Client: An exposed phenylalanine stands out on my target, a DUF6877 family protein from Clostridioides, and my 80-residue minibinder is modelled against it.

The target sequence is: MKNKVEINNIQQLNDALNKYNIPFDVLSDIDRRICGWMATGGNEDDAYIKQQYRYVEKFINLFCD

The starting binder is: MSPELRRNLEEIKHLTKKQKQWMIGILNKFIKKYDEQIADTKEKIKKSGGVAREAYIELLSDIERFHSDALIMKAEAQKD

This is the structural model for those sequences.
């Protein structure tokens, strides 16, 4: 299946968030997940953070033009 | 202050300088997005009435809370 967007780092996440209109409920959910994880001493290379990238990719590919 | 924000602020105090820089970076991105959504929502409030306007006002309040929390966490991460 061809994806509209691919996100593998923070810069690519930012680019996707700028390009697509992400509703507040989704944006705030991602904010809480990533910021909460990093505040506990996690880092951007953790599997949990990469799962958030997959979540955003799926949302954009299914619901955004 | 929410319990979640208070907990996050306490944990941020213990992050390394490198971890704080990462956190500042992501917070800047979310702050920018919230600024954009605040402006958009305020415009929608001006153009709406009745139940729709009330819904937009409630949404604005939520966005402003997340925006404020992000700014507070950023300020904490910027402390030496």

How should I read the comparisons between variants?

Consultant: Every structure and every verdict on binding here comes from computation, not from experiment. Each variant is made from the best design so far, the baseline, and is judged against it.

Client: What does L15P do to the binder?

Consultant: It ranks far worse. L15 sits in the loop after the binder's first helix and rests on target A39, while the proline variant has no reliable placement. Proline restricts the backbone and lacks an amide hydrogen, so it may distort that loop.

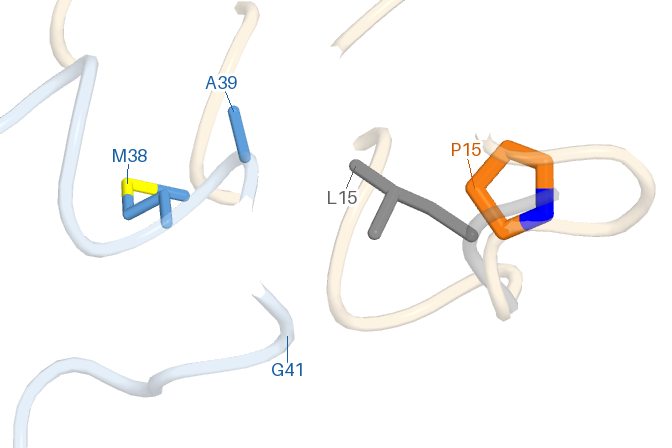
L15P is shown with the old side chain in gray, the new one in orange, and target M38, A39 and G41 in blue. Only one of the repeated predictions is pictured each time, with dashes for its possible hydrogen bonds; the description keeps to bonds found in a majority of the models.

Client: And F30H, in the second helix?

Consultant: The modelled interaction gets much weaker. Binder F30 lies against target L27, I30 and D31; with histidine, the arrangement is uncertain. A more polar ring probably suits this largely hydrophobic patch poorly.

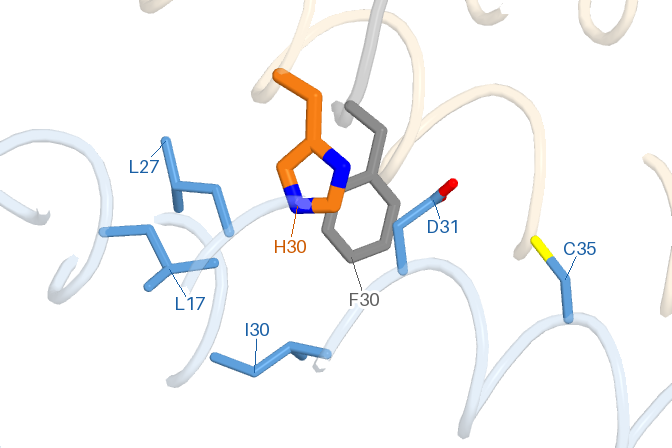
F30H appears with target L17, L27, I30, D31 and C35.

Client: How does L59V fare?

Consultant: It ranks worse. From the binder's third helix, L59 touches that exposed phenylalanine, target F24. Valine is shorter and less comfortable in a helix, and either could matter, but its contacts cannot be assigned with confidence.

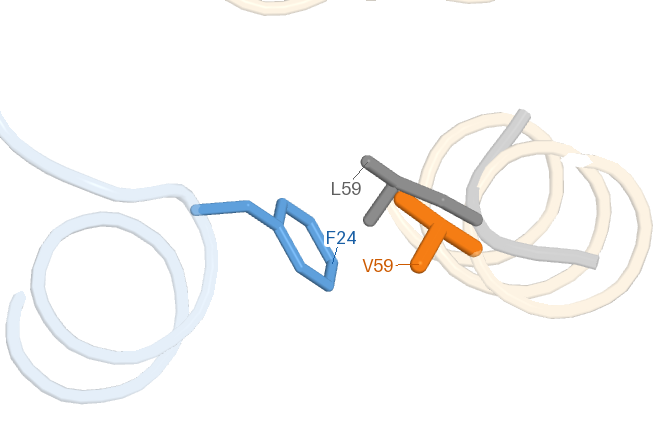
L59V is drawn beside target F24.

Client: What about Q37F?

Consultant: This substitution ranks worse too. Q37, in the binder's second helix, hydrogen-bonds to the backbone of target I22 and leans on target F24. The new ring's position is unclear, but it cannot make that hydrogen bond, which is a plausible cost.

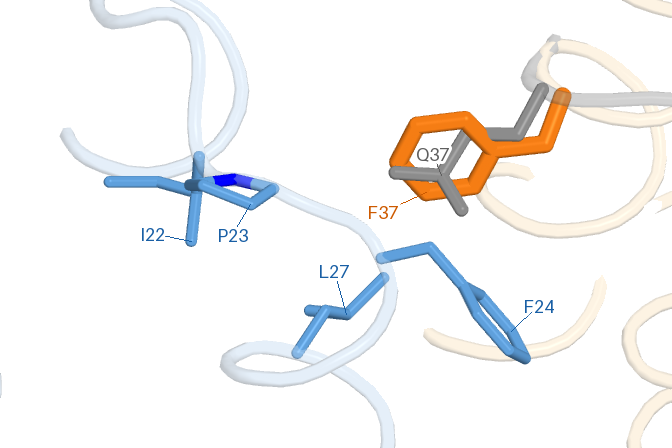
Q37F is shown with target I22, P23, F24 and L27.

Client: Does Q19Y change anything?

Consultant: The modelled interaction gets weaker. Early in the second helix, binder Q19 hydrogen-bonds to the backbone of target G41. The variant gives no dependable structure, so I can only suggest that tyrosine is too bulky beside this target loop.

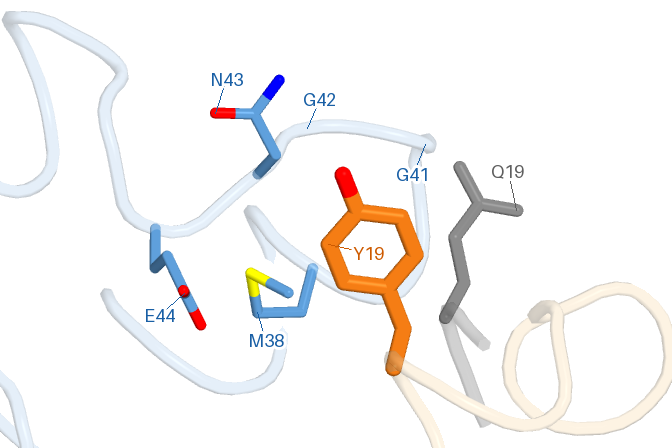
Q19Y appears near target M38 and the stretch from G41 to E44.

Client: What happens with E11Y, in the first helix?

Consultant: It ranks far worse. Binder E11 contacts target A39, and with tyrosine the complex is no longer clearly defined. The ring may fit badly there, or the glutamate's charge may be missed.

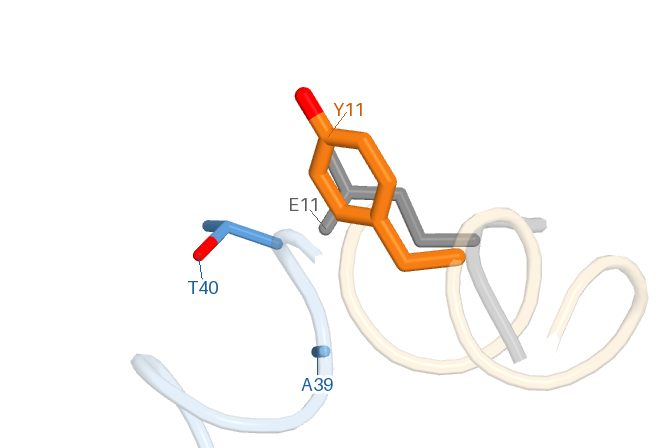
E11Y is drawn with target A39 and T40.

Client: Back in the loop, how does L15F compare?

Consultant: It ranks worse than the baseline. Whether phenylalanine keeps leucine's contact with target A39 is unresolved. Since both proline and phenylalanine fall short, leucine's particular size and flexibility seem to matter.

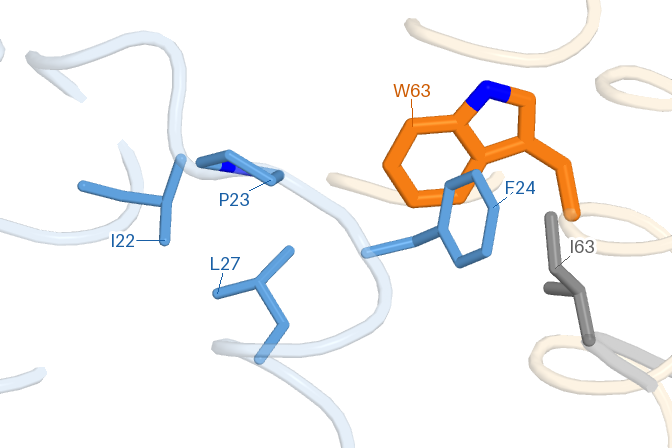
L15F is shown beside target M38, A39 and G41.

Client: And E11I?

Consultant: The modelled interaction becomes far weaker, and no trustworthy arrangement replaces the one with E11 on target A39. Two differently shaped, uncharged side chains both do badly, which hints that charge or polarity counts here. The alanine contact alone doesn't explain so large a drop.

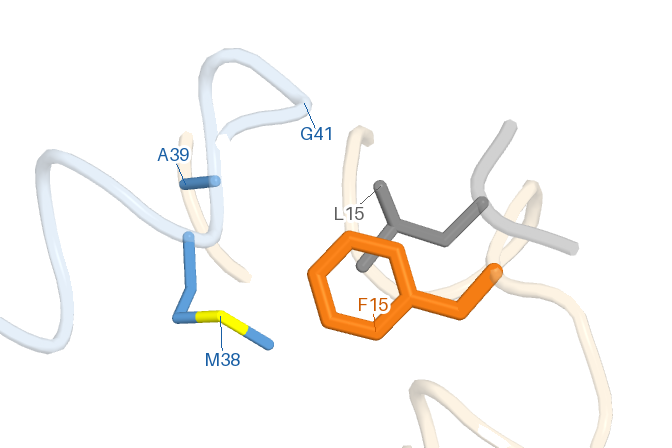
E11I appears alongside target A39 and T40.

Client: Where does I63W land?

Consultant: It ranks worse. Binder I63 is in the third-helix cluster around target F24. Tryptophan cannot be placed with any certainty, and may be too large to share that space with its neighbours.

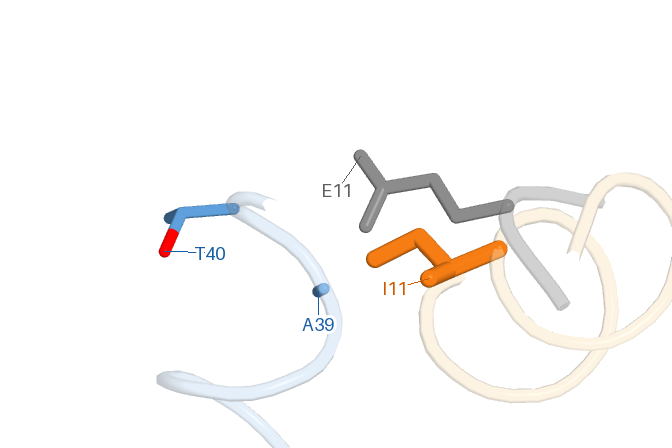
I63W is drawn with target I22, P23, F24 and L27.

Client: What about I63Y at the same position?

Consultant: That ranks far worse, again without a convincing fit to replace isoleucine's on target F24. Tyrosine is smaller than tryptophan, so bulk is unlikely to be the whole story; burying its hydroxyl could add a penalty.

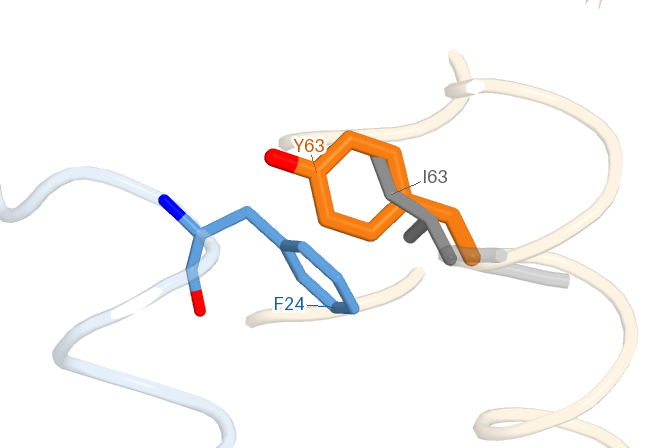
The I63Y variant is laid onto the baseline's pose beside target F24.

Client: How does Y34M do?

Consultant: The modelled interaction is much weaker. Y34, in the binder's second helix, packs against target F24, L27 and D31 and hydrogen-bonds to that aspartate. Methionine's contacts are unknown, but it has neither the flat ring nor the hydroxyl, and either loss could be responsible.

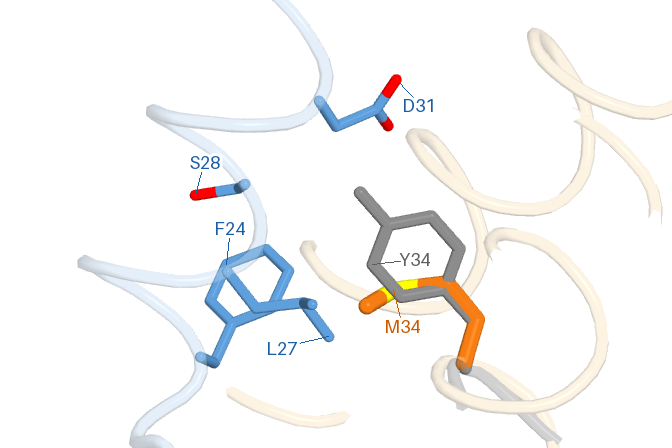
The Y34M variant is superimposed on the baseline's pose, with target F24, L27, S28 and D31.

Client: What does W22M do?

Consultant: It ranks far better and becomes the baseline. In the binder's second helix, W22 touches target M38 and N43, whereas methionine keeps only M38. Elsewhere, binder F30 gains target L17, and binder M73 reaches target C35. My inference is that a slimmer, flexible side chain lets the rest of the binder settle more closely.

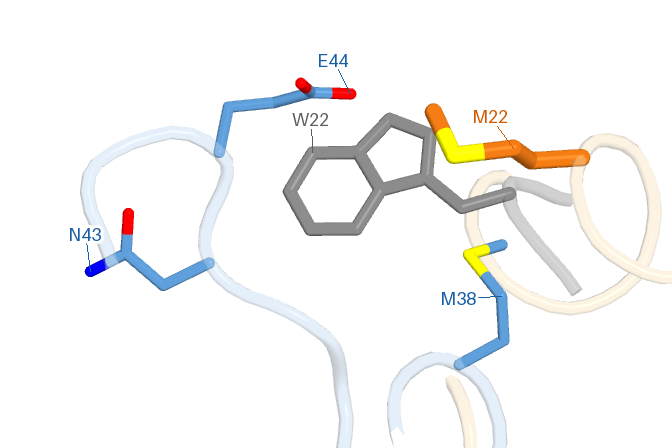
W22M is shown with target M38, N43 and E44.

Client: With M22 carried forward, what about F30L?

Consultant: It ranks about the same, so F30 stays. Leucine holds on to target L27 and D31 but gives up L17 and I30. Binder M22 picks up target I10, binder I26 meets target N14, and binder K32 hydrogen-bonds to target N18. Meanwhile, binder Q19 and K33 lose their hydrogen bonds to the target backbone at G41 and L17. These gains and losses may cancel.

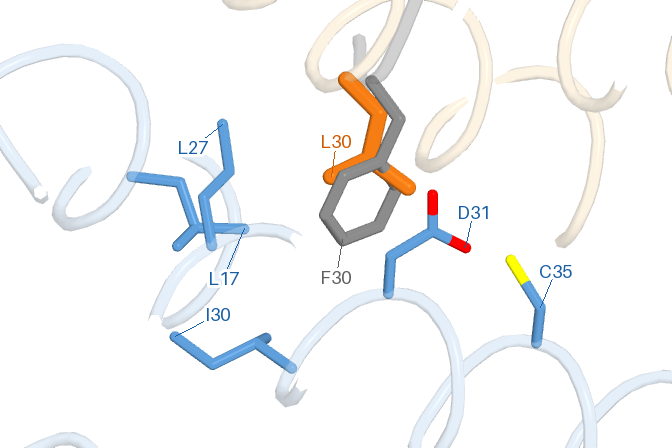
F30L appears among target L17, L27, I30, D31 and C35.

Client: And E4Q?

Consultant: The modelled interaction is essentially unchanged, and the baseline keeps E4. That first-helix glutamate forms a salt bridge with target R32, while glutamine finds no lasting partner. Binder F66 also loses target R32, and binder F30 gains target C35. The salt bridge may be worth little, as is common for charge pairs exposed to water.

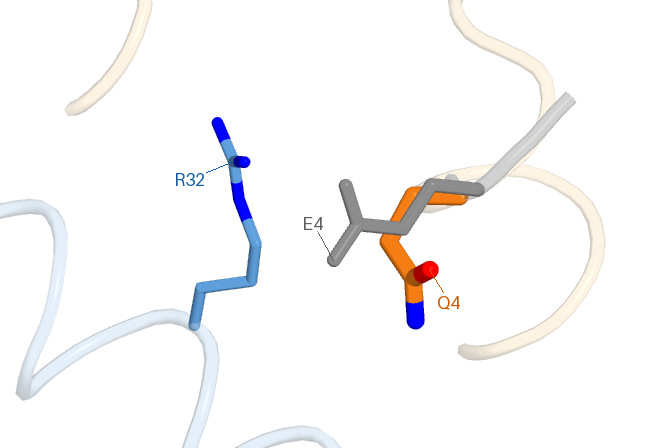
E4Q is drawn beside target R32.

Client: How does K29V compare?

Consultant: The modelled interaction gets far stronger, making this the new baseline. K29, in the binder's second helix, touches only target N14; valine lies against N14, L17 and N18. Binder M22 adds target I10 and E44, and binder I26 adds target L13, although the bonds from binder Q19 and K33 to the target backbone at G41 and L17 disappear. A compact hydrophobic residue probably nestles against this target helix better than a long, charged one.

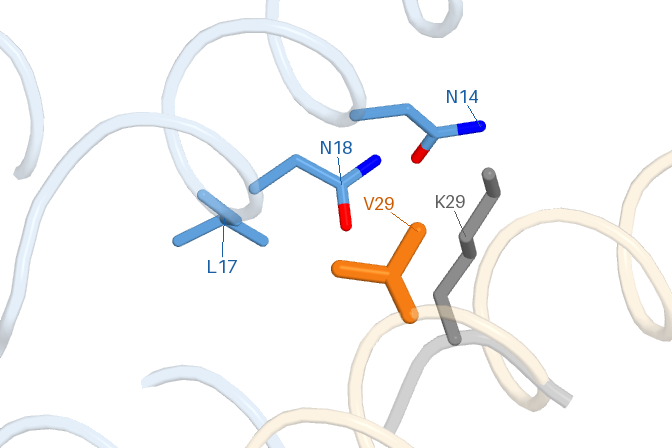
K29V is shown with target N14, L17 and N18.

Client: On top of W22M/K29V, what happens with F30K?

Consultant: It ranks far worse. Binder F30 now contacts target L17, L27, I30, D31 and C35, and the lysine variant has no credible docked position. Pairing with target D31 might look attractive, but burying a charge among hydrophobic residues probably costs more. That fits with leucine being tolerated here while histidine is not.

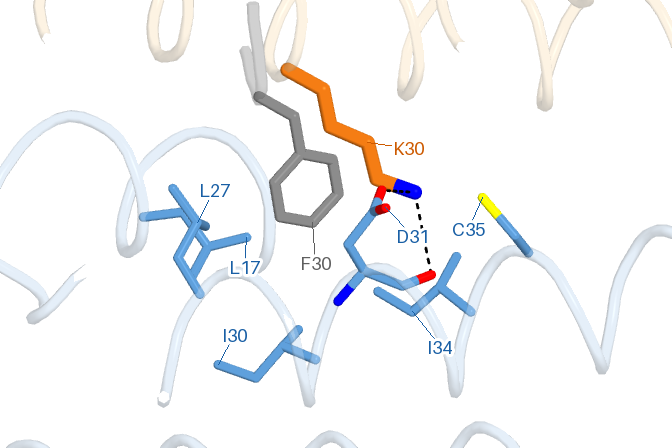
F30K appears with target L17, L27, I30, D31, I34 and C35.

Client: What about I26F?

Consultant: It ranks about level with the baseline and is not carried forward. From the second helix, binder I26 touches target L13, N14 and M38, while phenylalanine touches target I10, L13 and I34. Binder Q19 regains its bond to the backbone of target G41, and binder K33 meets target L27, but binder N8 loses target A39 and binder F30 loses target L17. The ring seems to redistribute the packing without improving it.

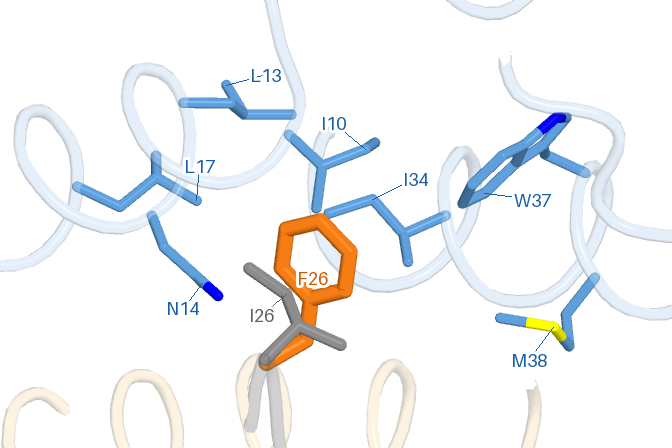
I26F is drawn with target residues including I10, L13, N14, I34 and M38.

Client: Which design is best overall?

Consultant: W22M/K29V, which ranks far better than the start and has a confidently predicted interface.

Its sequence is: MSPELRRNLEEIKHLTKKQKQMMIGILNVFIKKYDEQIADTKEKIKKSGGVAREAYIELLSDIERFHSDALIMKAEAQKD

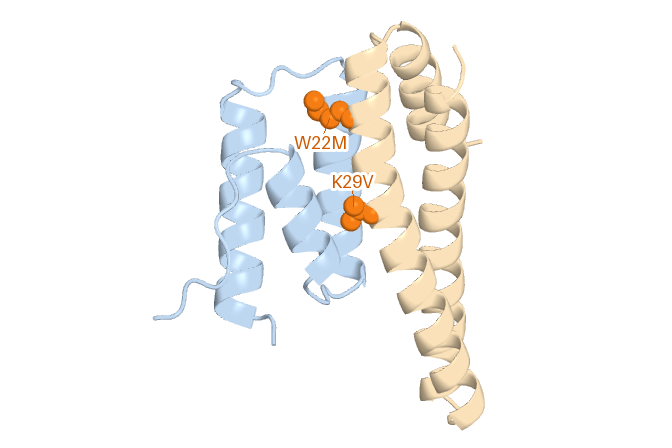
The whole final complex shows the target in pale blue and the binder in pale orange, with the W22M/K29V side chains as orange spheres.

Client: So what does this target want from a binder?

Consultant: The predictions favor a closely fitting, mostly hydrophobic face on the binder's second helix. That means flexible methionine over tryptophan at 22, compact valine over lysine at 29, isoleucine or phenylalanine at 26, and phenylalanine or leucine at 30. They also favor keeping binder Y34 and Q37, which combine packing with hydrogen bonds to target D31 and the backbone of target I22.

Around target F24, the preferred binder residues are the aliphatic L59 and I63. Near target A39 and G41, binder E11, L15 and Q19 outrank every replacement tried, whereas the salt bridge from binder E4 appears optional. On the binder, the predictions argue against polar or charged residues at 30, proline at 15, isoleucine at 11, valine at 59, methionine at 34, and aromatic rings at 11, 15, 19, 37 or 63.